Designing a nanobody against an Arthrobacter cupin domain protein

The nanobody covers a surface made of strands and neighbouring loops on a cupin domain-containing protein from Arthrobacter. This surface mixes acidic side chains with histidines, small polar residues, an arginine and a few hydrophobic groups.

Target sequence: MTYQTMSFDSLRPASGAAVFHGSEHGAHASFFVNSRGAERHRHPYEEIFVLLDGEIDFIIDGESGHAASETVIVIPAHTWHEFTATSADGVKMVNIHPVAQMQTEWAR

Starting nanobody: EVQLVESGGGLVQAGGSLRLFCAASGFTDGIGTMAWLRQAPGKRREWVALITRDGRAYYADSVKDRFTISRDNAKNTVSLQMNSLKPEDTAIYFCARIFGPFNDLWGQGTQVTVSS

Predicted structure:
């Protein structure tokens, strides 16, 4: 495979997520059209949020914050985090998992 | 097993009110962030309202000031009070638990029909 494209029309789940990655050994990129948020979880690797449109409230490592569009958030490995969209249409964002296999531990 | 069951749908005249309920069972640490979505015939599912574990509520512009989402953590229920209903509100209404984009859980839906 030399390249791959996906359109949002072909990937319109109720949650608004679209996922693609460049290879089996590359990174996963999750593209959210209008995410409402994610509950508290962590990964054994660094995760990067790229906010494209909308706004979120977040709690990262127990610290509350707010981010608007055109913001990059870097979440260290093994760090508990959660977020909720505060904008009316949810948040458009990309989450980068820089691993071949995504791993998620949800809080209890 | 984990389940979400909606109820309270029905036929109502425009300008009327209806209250939807979502009963959640099988969750070991409470019901978390919950949402209502709706889907009209021939249309894409759209977000309606969301309530966080700590009770912060958010609404789509089309229902703001007419709909109220609330939760009862003791009963593991979420409700949607719908006032001043319009024919445009006719849809199947779904309750959802918002874990994250890949793990969200959905109910089967309840029909709301608003006649003019």
């Amino acid at each position: 495979m030399t390249y791959q494209t996906m359109s949002f029309d072909s990937l319109r789940p109720a949650s608004g997520a679209a996922v693609f990655h460049g290879s089996e050994h590359g990174a996963h990129a999750s593209f959210f059209v209008n995410s409402r948020g994610a509950e508290r979880h962590r990964h054994p690797y660094e995760e990067i949020f790229v906010l494209l449109d909308g706004e979120i409230d977040f709690i990262i490592d127990g610290e509350s914050g707010h981010a608007a569009s055109e913001t990059v958030i870097v979440i260290p490995a093994h760090t508990w985090h959660e977020f909720t969209a505060t904008s009316a249409d949810g948040v458009k964002m990309v989450n980068i998992h820089p691993v071949a296999q995504m791993q998620t531990e949800w809080a209890r | 097993e984990v389940q979400l069951v909606e109820s309270g749908g029905g036929l109502v005249q425009a300008g009327g009110s209806l209250r939807l309920f979502c009963a959640a069972s099988g969750f070991t640490d409470g019901i978390g962030t919950m949402a209502w979505l709706r889907q009209a015939p021939g249309k894409r599912r759209e977000w309606v309202a969301l309530i966080t574990r700590d009770g912060r509520a958010y609404y789509a512009d089309s229902v703001k000031d007419r709909f109220t989402i609330s939760r009862d953590n003791a009963k593991n229920t979420v409700s949607l009070q719908m006032n001043s209903l319009k024919p445009e509100d006719t849809a199947i209404y779904f309750c959802a638990r918002i874990f994250g984009p890949f793990n969200d859980l959905w109910g089967q839906g309840t029909q709301v029909t608003v006649s003019s």

All structures and binding effects described here come from a model that predicts structure, and none from an experiment. Residues are numbered sequentially along each chain, without an antibody numbering scheme. Each step mutates the current lead, meaning the best nanobody so far, in its binding loops (CDR1, CDR2 and CDR3). The starting design has no reliably predicted position on the target.

Q: What does P101I, in CDR3, do to the starting design?

A: It is predicted to diminish binding. Isoleucine removes proline's backbone constraint and adds hydrophobic bulk, but neither design is placed reliably enough for contacts to explain the result.

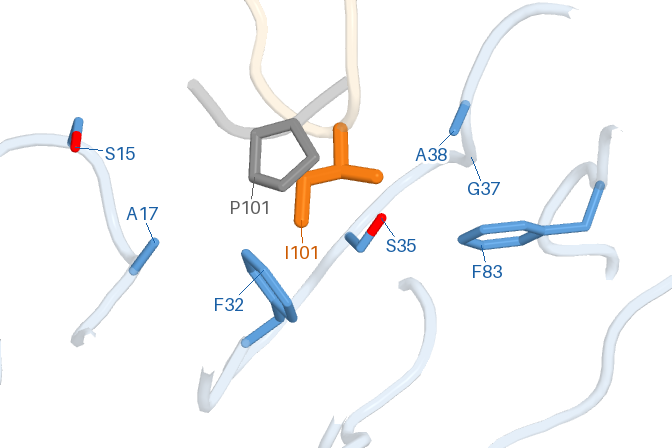
P101I near target F32 and A38, with the old side chain gray, the new one orange and target residues blue. Only one of the repeated predictions is pictured each time, with dashes for its possible hydrogen bonds; some don't hold up in repeat predictions, and the text doesn't count them.

Q: How does Y58F+Y59K, in CDR2, fare?

A: This is a poorer predicted binder than the start. One tyrosine loses its hydroxyl and the other becomes a flexible cation. The binding position stays uncertain, and neither mutation can be blamed separately.

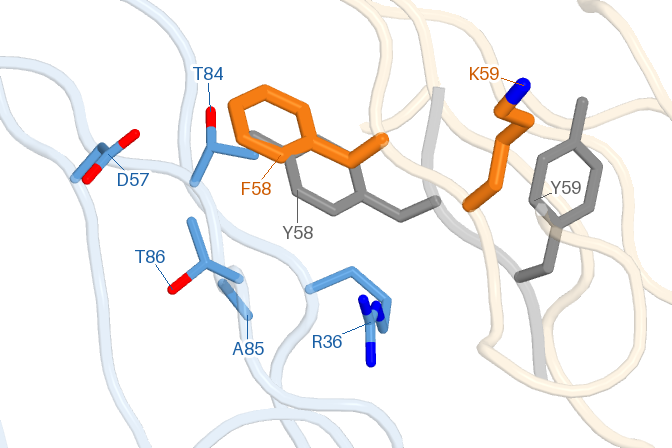
Y58F+Y59K with target R36, D57, T84 and T86.

Q: What about Y58H alone?

A: It is predicted to be harmful. Histidine offers a smaller, more polar ring, but there is no dependable model of the complex to show why that matters.

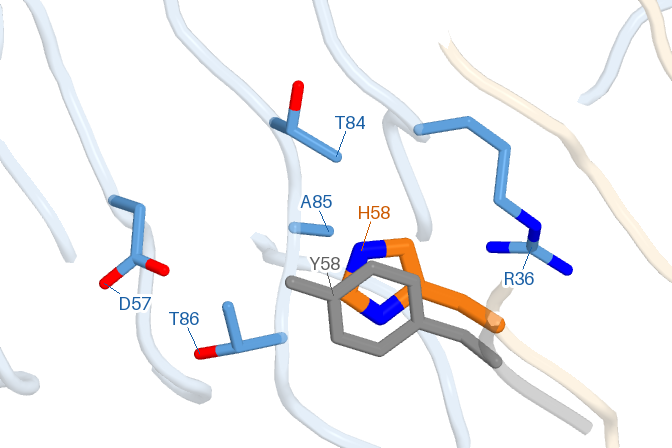
Y58H with target D57, T84 and T86.

Q: What follows from R56W+F99S, spanning CDR2 and CDR3?

A: The pair is expected to reduce affinity. CDR2 trades a positive charge for a large ring, while CDR3 trades a ring for a small polar group. The interface remains unresolved, and the start is still the current lead.

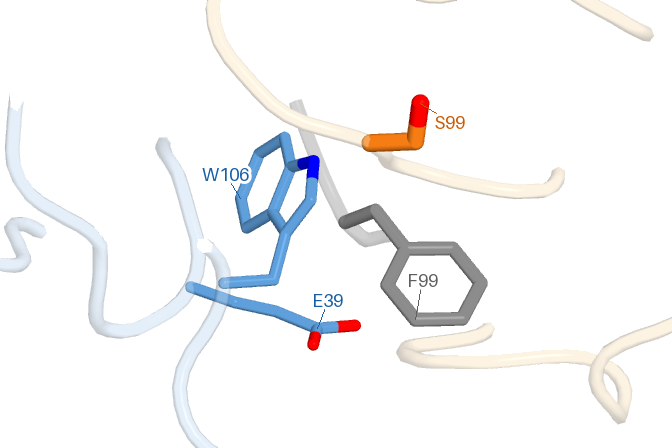
F99S with target E39 and W106.

Q: What is the effect of F102D, in CDR3?

A: It is predicted to boost binding and is carried forward. The nanobody now takes a well-defined position, with its D102 against target V19 and F32. These hydrophobic neighbours do not explain a preference for aspartate; perhaps removing the bulky ring lets the loop settle.

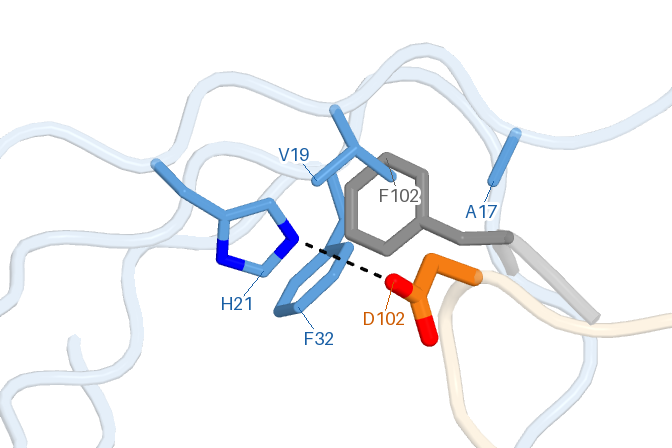
F102D near target V19 and F32, with the old binder laid onto the new pose.

Q: How does Y58L+I98E, in CDR2 and CDR3, compare with this current lead?

A: It is expected to be a much weaker binder. In the current lead, Y58 hydrogen-bonds to target D57 and rests on target T84 and T86, while I98 lies against target R36 and G37. The variant can no longer be placed reliably. Leucine cannot make that hydrogen bond and glutamate replaces a hydrophobic surface with charge, so either could contribute.

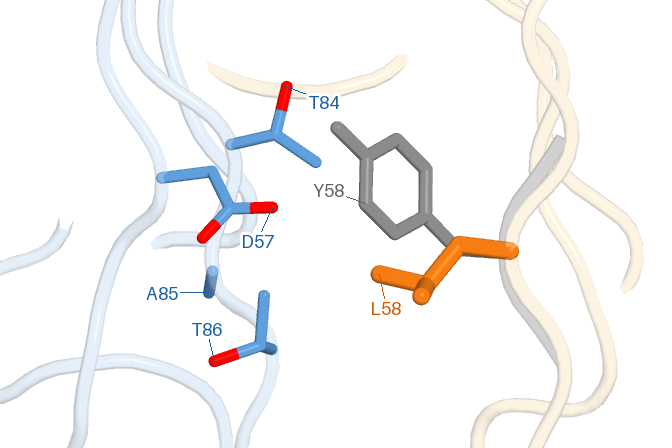
Y58L near target D57, T84 and T86, with the variant laid onto the earlier design's pose.

Q: What happens with L50Y in CDR2 and R97Q in CDR3 together?

A: L50Y+R97Q is predicted to diminish binding. Y50 keeps leucine's contact with target T84 and also touches target A85, hydrogen-bonding to its backbone. Binder F99 gains contact with target W106, and binder D104 pairs with target R36. However, the salt bridges from binder R97 to target E39 and from binder R56 to target E82 disappear, as does the packing of binder T33 against E39. These losses seem to outweigh the gains.

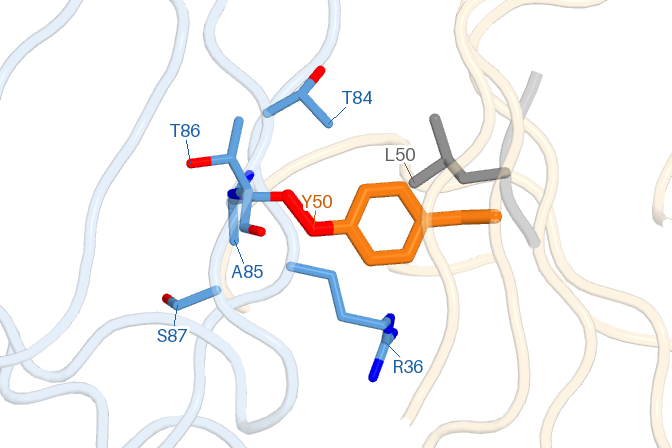
L50Y with target R36, T84 and A85.

Q: What if R97N+I98R moves the arginine one place along CDR3?

A: This is predicted to be very harmful, and the binding position becomes uncertain. The mutations remove the side chains that pair with target E39 and lie against target R36 and G37. An arginine at position 98 might also be repelled by target R36, so where the charge sits probably matters.

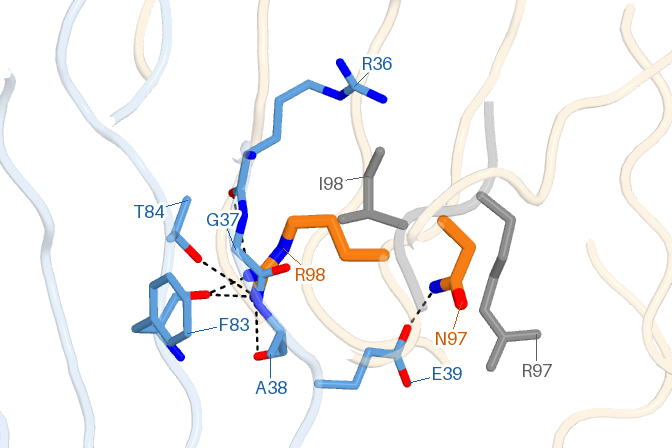
R97N+I98R with target R36, G37 and E39.

Q: How does P101M fare?

A: It is expected to reduce affinity. Proline sits against target F32, whereas methionine reaches target W106 instead, and binder D102 also loses touch with F32. The new hydrophobic contact apparently does not repay the loss of the old packing or of proline's stiffness.

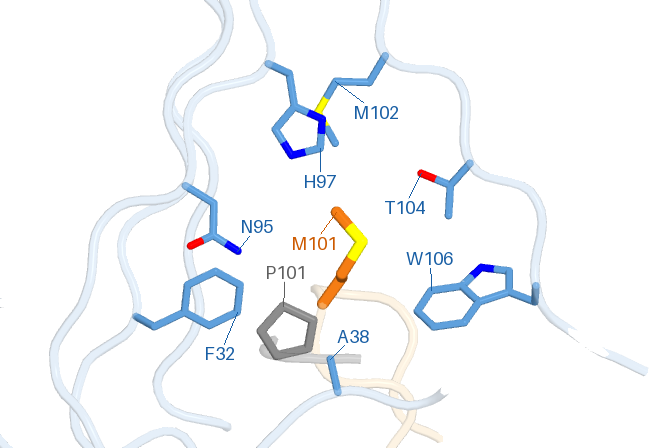
P101M with target F32 and W106.

Q: What does I31L+F99M, in CDR1 and CDR3, do?

A: It is expected to enhance affinity and becomes the current lead. M99 keeps the main-chain hydrogen bond with target E39 and adds packing against target E39 and W106. Binder position 31 gives up a marginal contact with E39, and binder D102 leaves target F32. A better fit of the flexible methionine is a plausible cause, though neither mutation is tested alone.

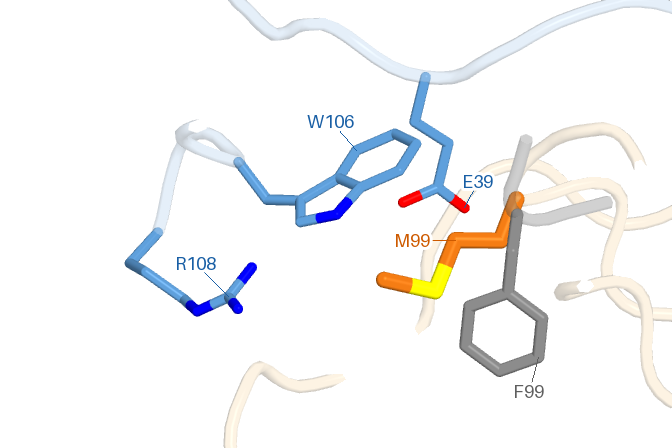
F99M with target E39, W106 and R108.

Q: What is the effect of T33Y, in CDR1?

A: The variant is a far poorer predicted binder. Tyrosine retains threonine's backbone hydrogen bond and packing with target E39, and adds packing and a hydrogen bond with target E82. The contacts do not explain the drop, a reminder that extra contacts need not improve a design.

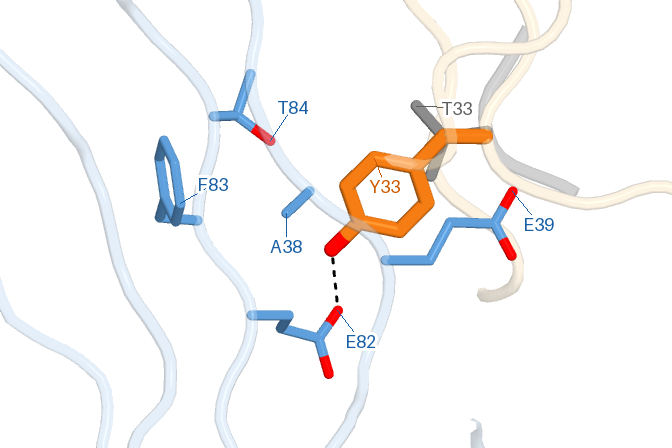
T33Y with target E39 and E82.

Q: How does D29H+L50V, in CDR1 and CDR2, compare?

A: It is predicted to diminish binding sharply. Binder D29 lies near the similarly charged target E39, so replacing it could ease repulsion, while valine shortens the side chain resting on target T84. The variant has no trustworthy placement, leaving the cause open.

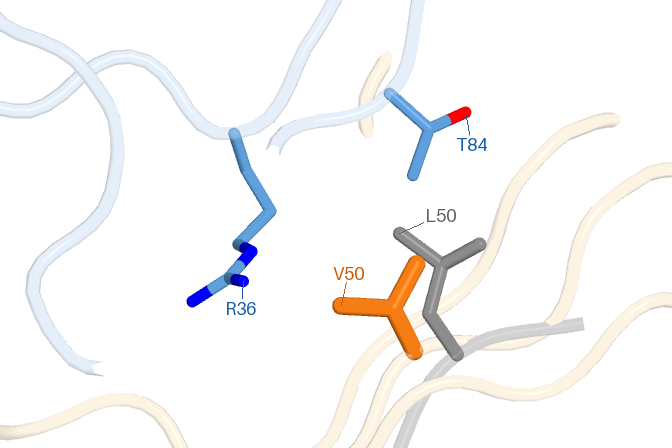
L50V with target R36 and T84.

Q: What follows from I98E+G100F, in CDR3?

A: The result is expected to be a weaker binder. Glycine only grazes target G37 and A38, whereas F100 packs against target F32, A38 and W106 and forms main-chain hydrogen bonds with target G37 and E39. E98 keeps contact with target R36 but loses G37. The nanobody shifts, rearranging its T33 and M99 contacts and breaking the salt bridge from its R53 to target E39. The local gains may come at the expense of the wider fit.

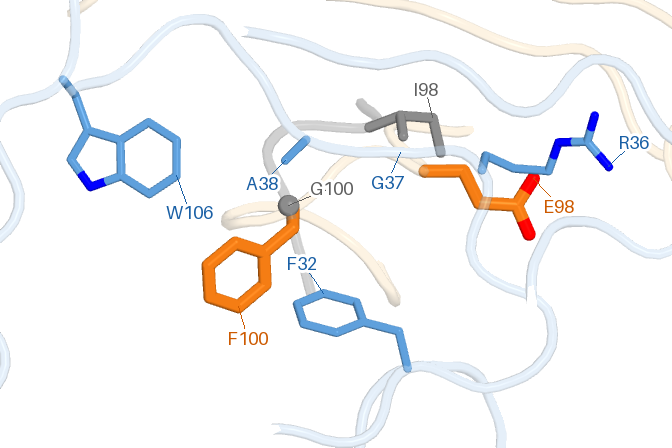
I98E+G100F with target F32, R36, G37 and W106.

Q: What does L50Y do on its own?

A: It is expected to reduce affinity greatly, and the complex is no longer modelled with confidence. Tyrosine may be too bulky for leucine's place against target T84 in this design, although it is accommodated in the earlier variant with R97Q.

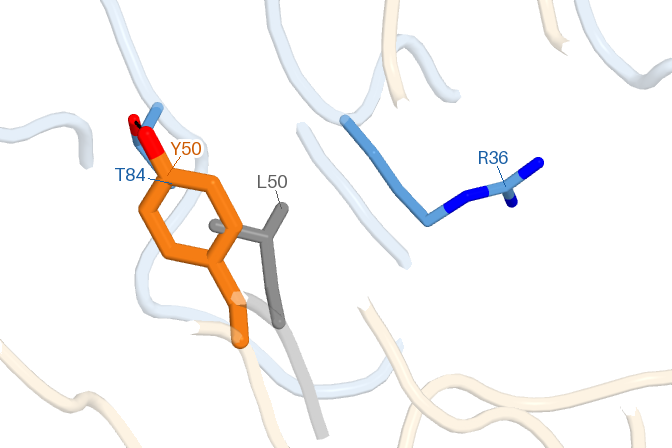
L50Y with target R36 and T84.

Q: How does M99P+P101D, in CDR3, fare?

A: It is predicted to be very harmful, leaving no reliable binding position. Proline lacks a backbone NH and restricts the chain, which could disrupt the main-chain bond to target E39. Methionine's packing against target W106 is also removed, and aspartate puts a charge where P101 meets target F32. This step cannot separate those effects.

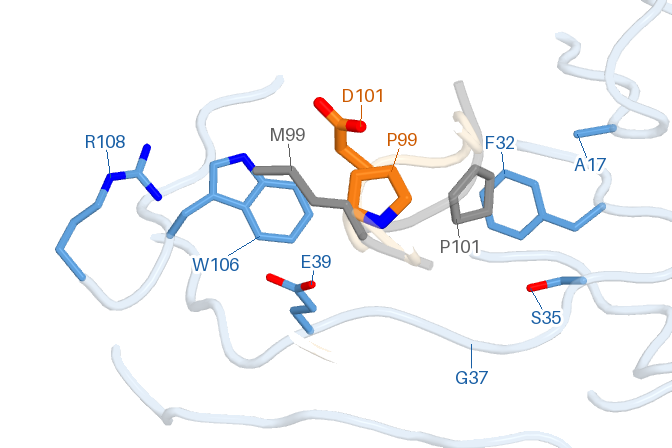
M99P+P101D near target F32, E39 and W106, with the variant laid onto the earlier design's pose.

Q: What happens with L50T+P101K, in CDR2 and CDR3?

A: The pair is predicted to boost binding and joins the current lead. In place of proline's contact with target F32, K101 lies along target H41 and W106, forms a salt bridge with target E47 and hydrogen-bonds to target H97. T50 only brushes target T84, and binder T33 loses its packing against target E39. Lysine's long chain and charged tip appear well suited to this site, though its contribution is not isolated.

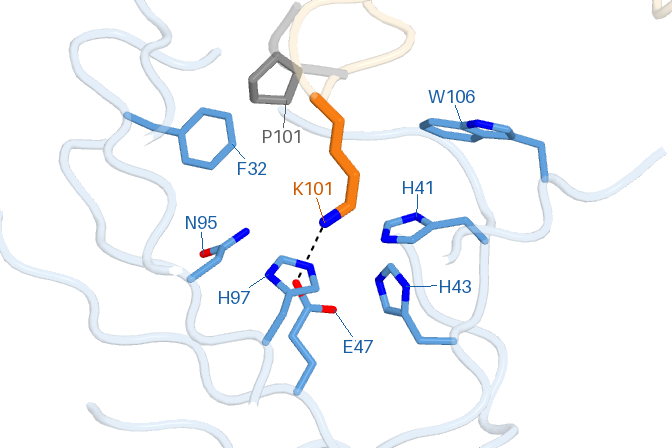
P101K with target H41, E47, H97 and W106.

Q: What is the effect of N103Q, in CDR3?

A: It is predicted to be harmless but brings no clear gain, so the current lead keeps N103. Asparagine has only a glancing contact with target W106 and glutamine has no consistent partner, suggesting that this contact matters little.

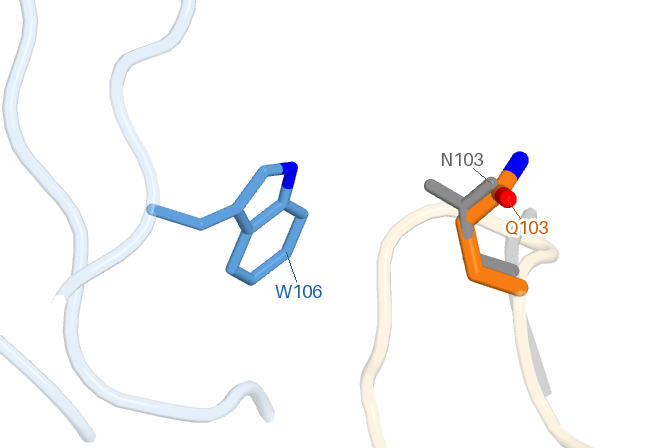
N103Q with target W106.

Q: And D102E+N103E, in the same loop?

A: This is a poorer predicted binder. E102 skims target A17 and V19 just as aspartate does, and E103 makes no lasting contact. Nearby, binder M99 loses its main-chain bond to target E39 and its packing against target E39 and W106. The mutations may therefore act indirectly, by reshaping CDR3.

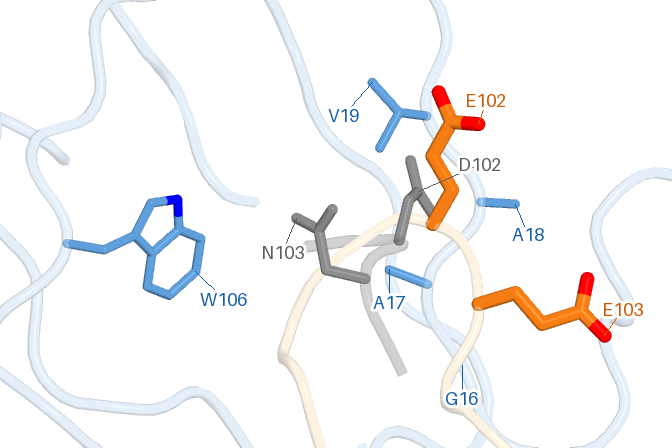
D102E+N103E with target A17, V19 and W106.

Q: What does Y58R+D102N, in CDR2 and CDR3, do?

A: It is expected to reduce affinity. R58 forms a salt bridge with target D57, but gives up tyrosine's packing on target D57, T84 and T86. N102 touches target G16 and hydrogen-bonds to the backbone of target A17. Losing the ring's broad contact may be the cost, though D102N could share the blame.

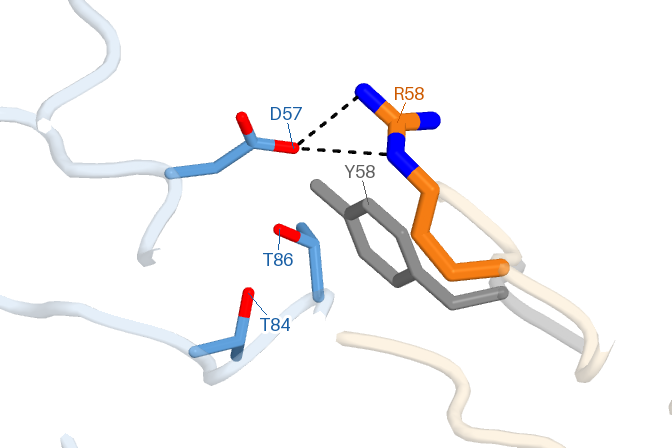
Y58R with target D57, T84 and T86.

The best design overall carries I31L+L50T+F99M+P101K+F102D. It is a far better predicted binder than the start, with a confidently modelled interface.

Final nanobody: EVQLVESGGGLVQAGGSLRLFCAASGFTDGLGTMAWLRQAPGKRREWVATITRDGRAYYADSVKDRFTISRDNAKNTVSLQMNSLKPEDTAIYFCARIMGKDNDLWGQGTQVTVSS

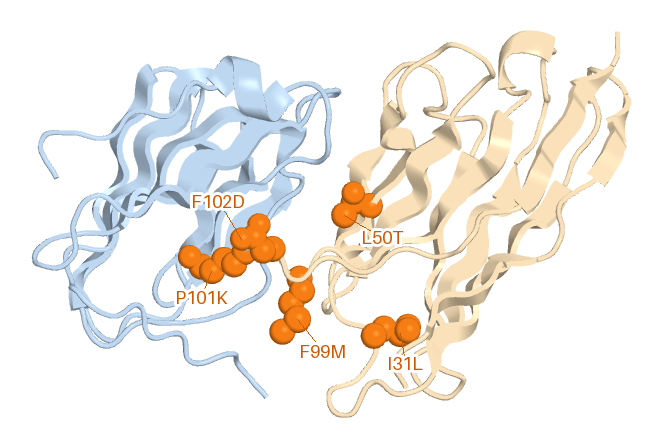
The whole final complex, with the target pale blue, the binder pale orange and side chains that differ from the start as orange spheres.

The predictions favor a binder that meets this target's acidic residues with well-placed positive charges. Binder R53 and R97 pair with target E39, R56 with target E82, framework R44 with target D89, and K101 with target E47. Target E39 is central, since it also hydrogen-bonds with the backbones of binder T33 and M99.

Around these charges, the favored binder has tyrosine at 58 to cover target D57, T84 and T86, a hydrophobic isoleucine at 98 against target R36 and G37, and a flexible methionine at 99 against target E39 and W106. It keeps modest side chains elsewhere: threonine at 33, leucine or threonine at 50, and aspartate rather than phenylalanine at 102. Of the retained mutations, only F102D is tested alone.

The predictions argue against tyrosine at binder positions 33 and 50, and against isoleucine or methionine at 101. With less certainty, because the mutations come in pairs, they also discourage removing R97 or Y58, placing a charge at 98, and putting proline at 99. They tend to favor new contacts that leave the existing salt bridges and the CDR3 backbone pairing intact.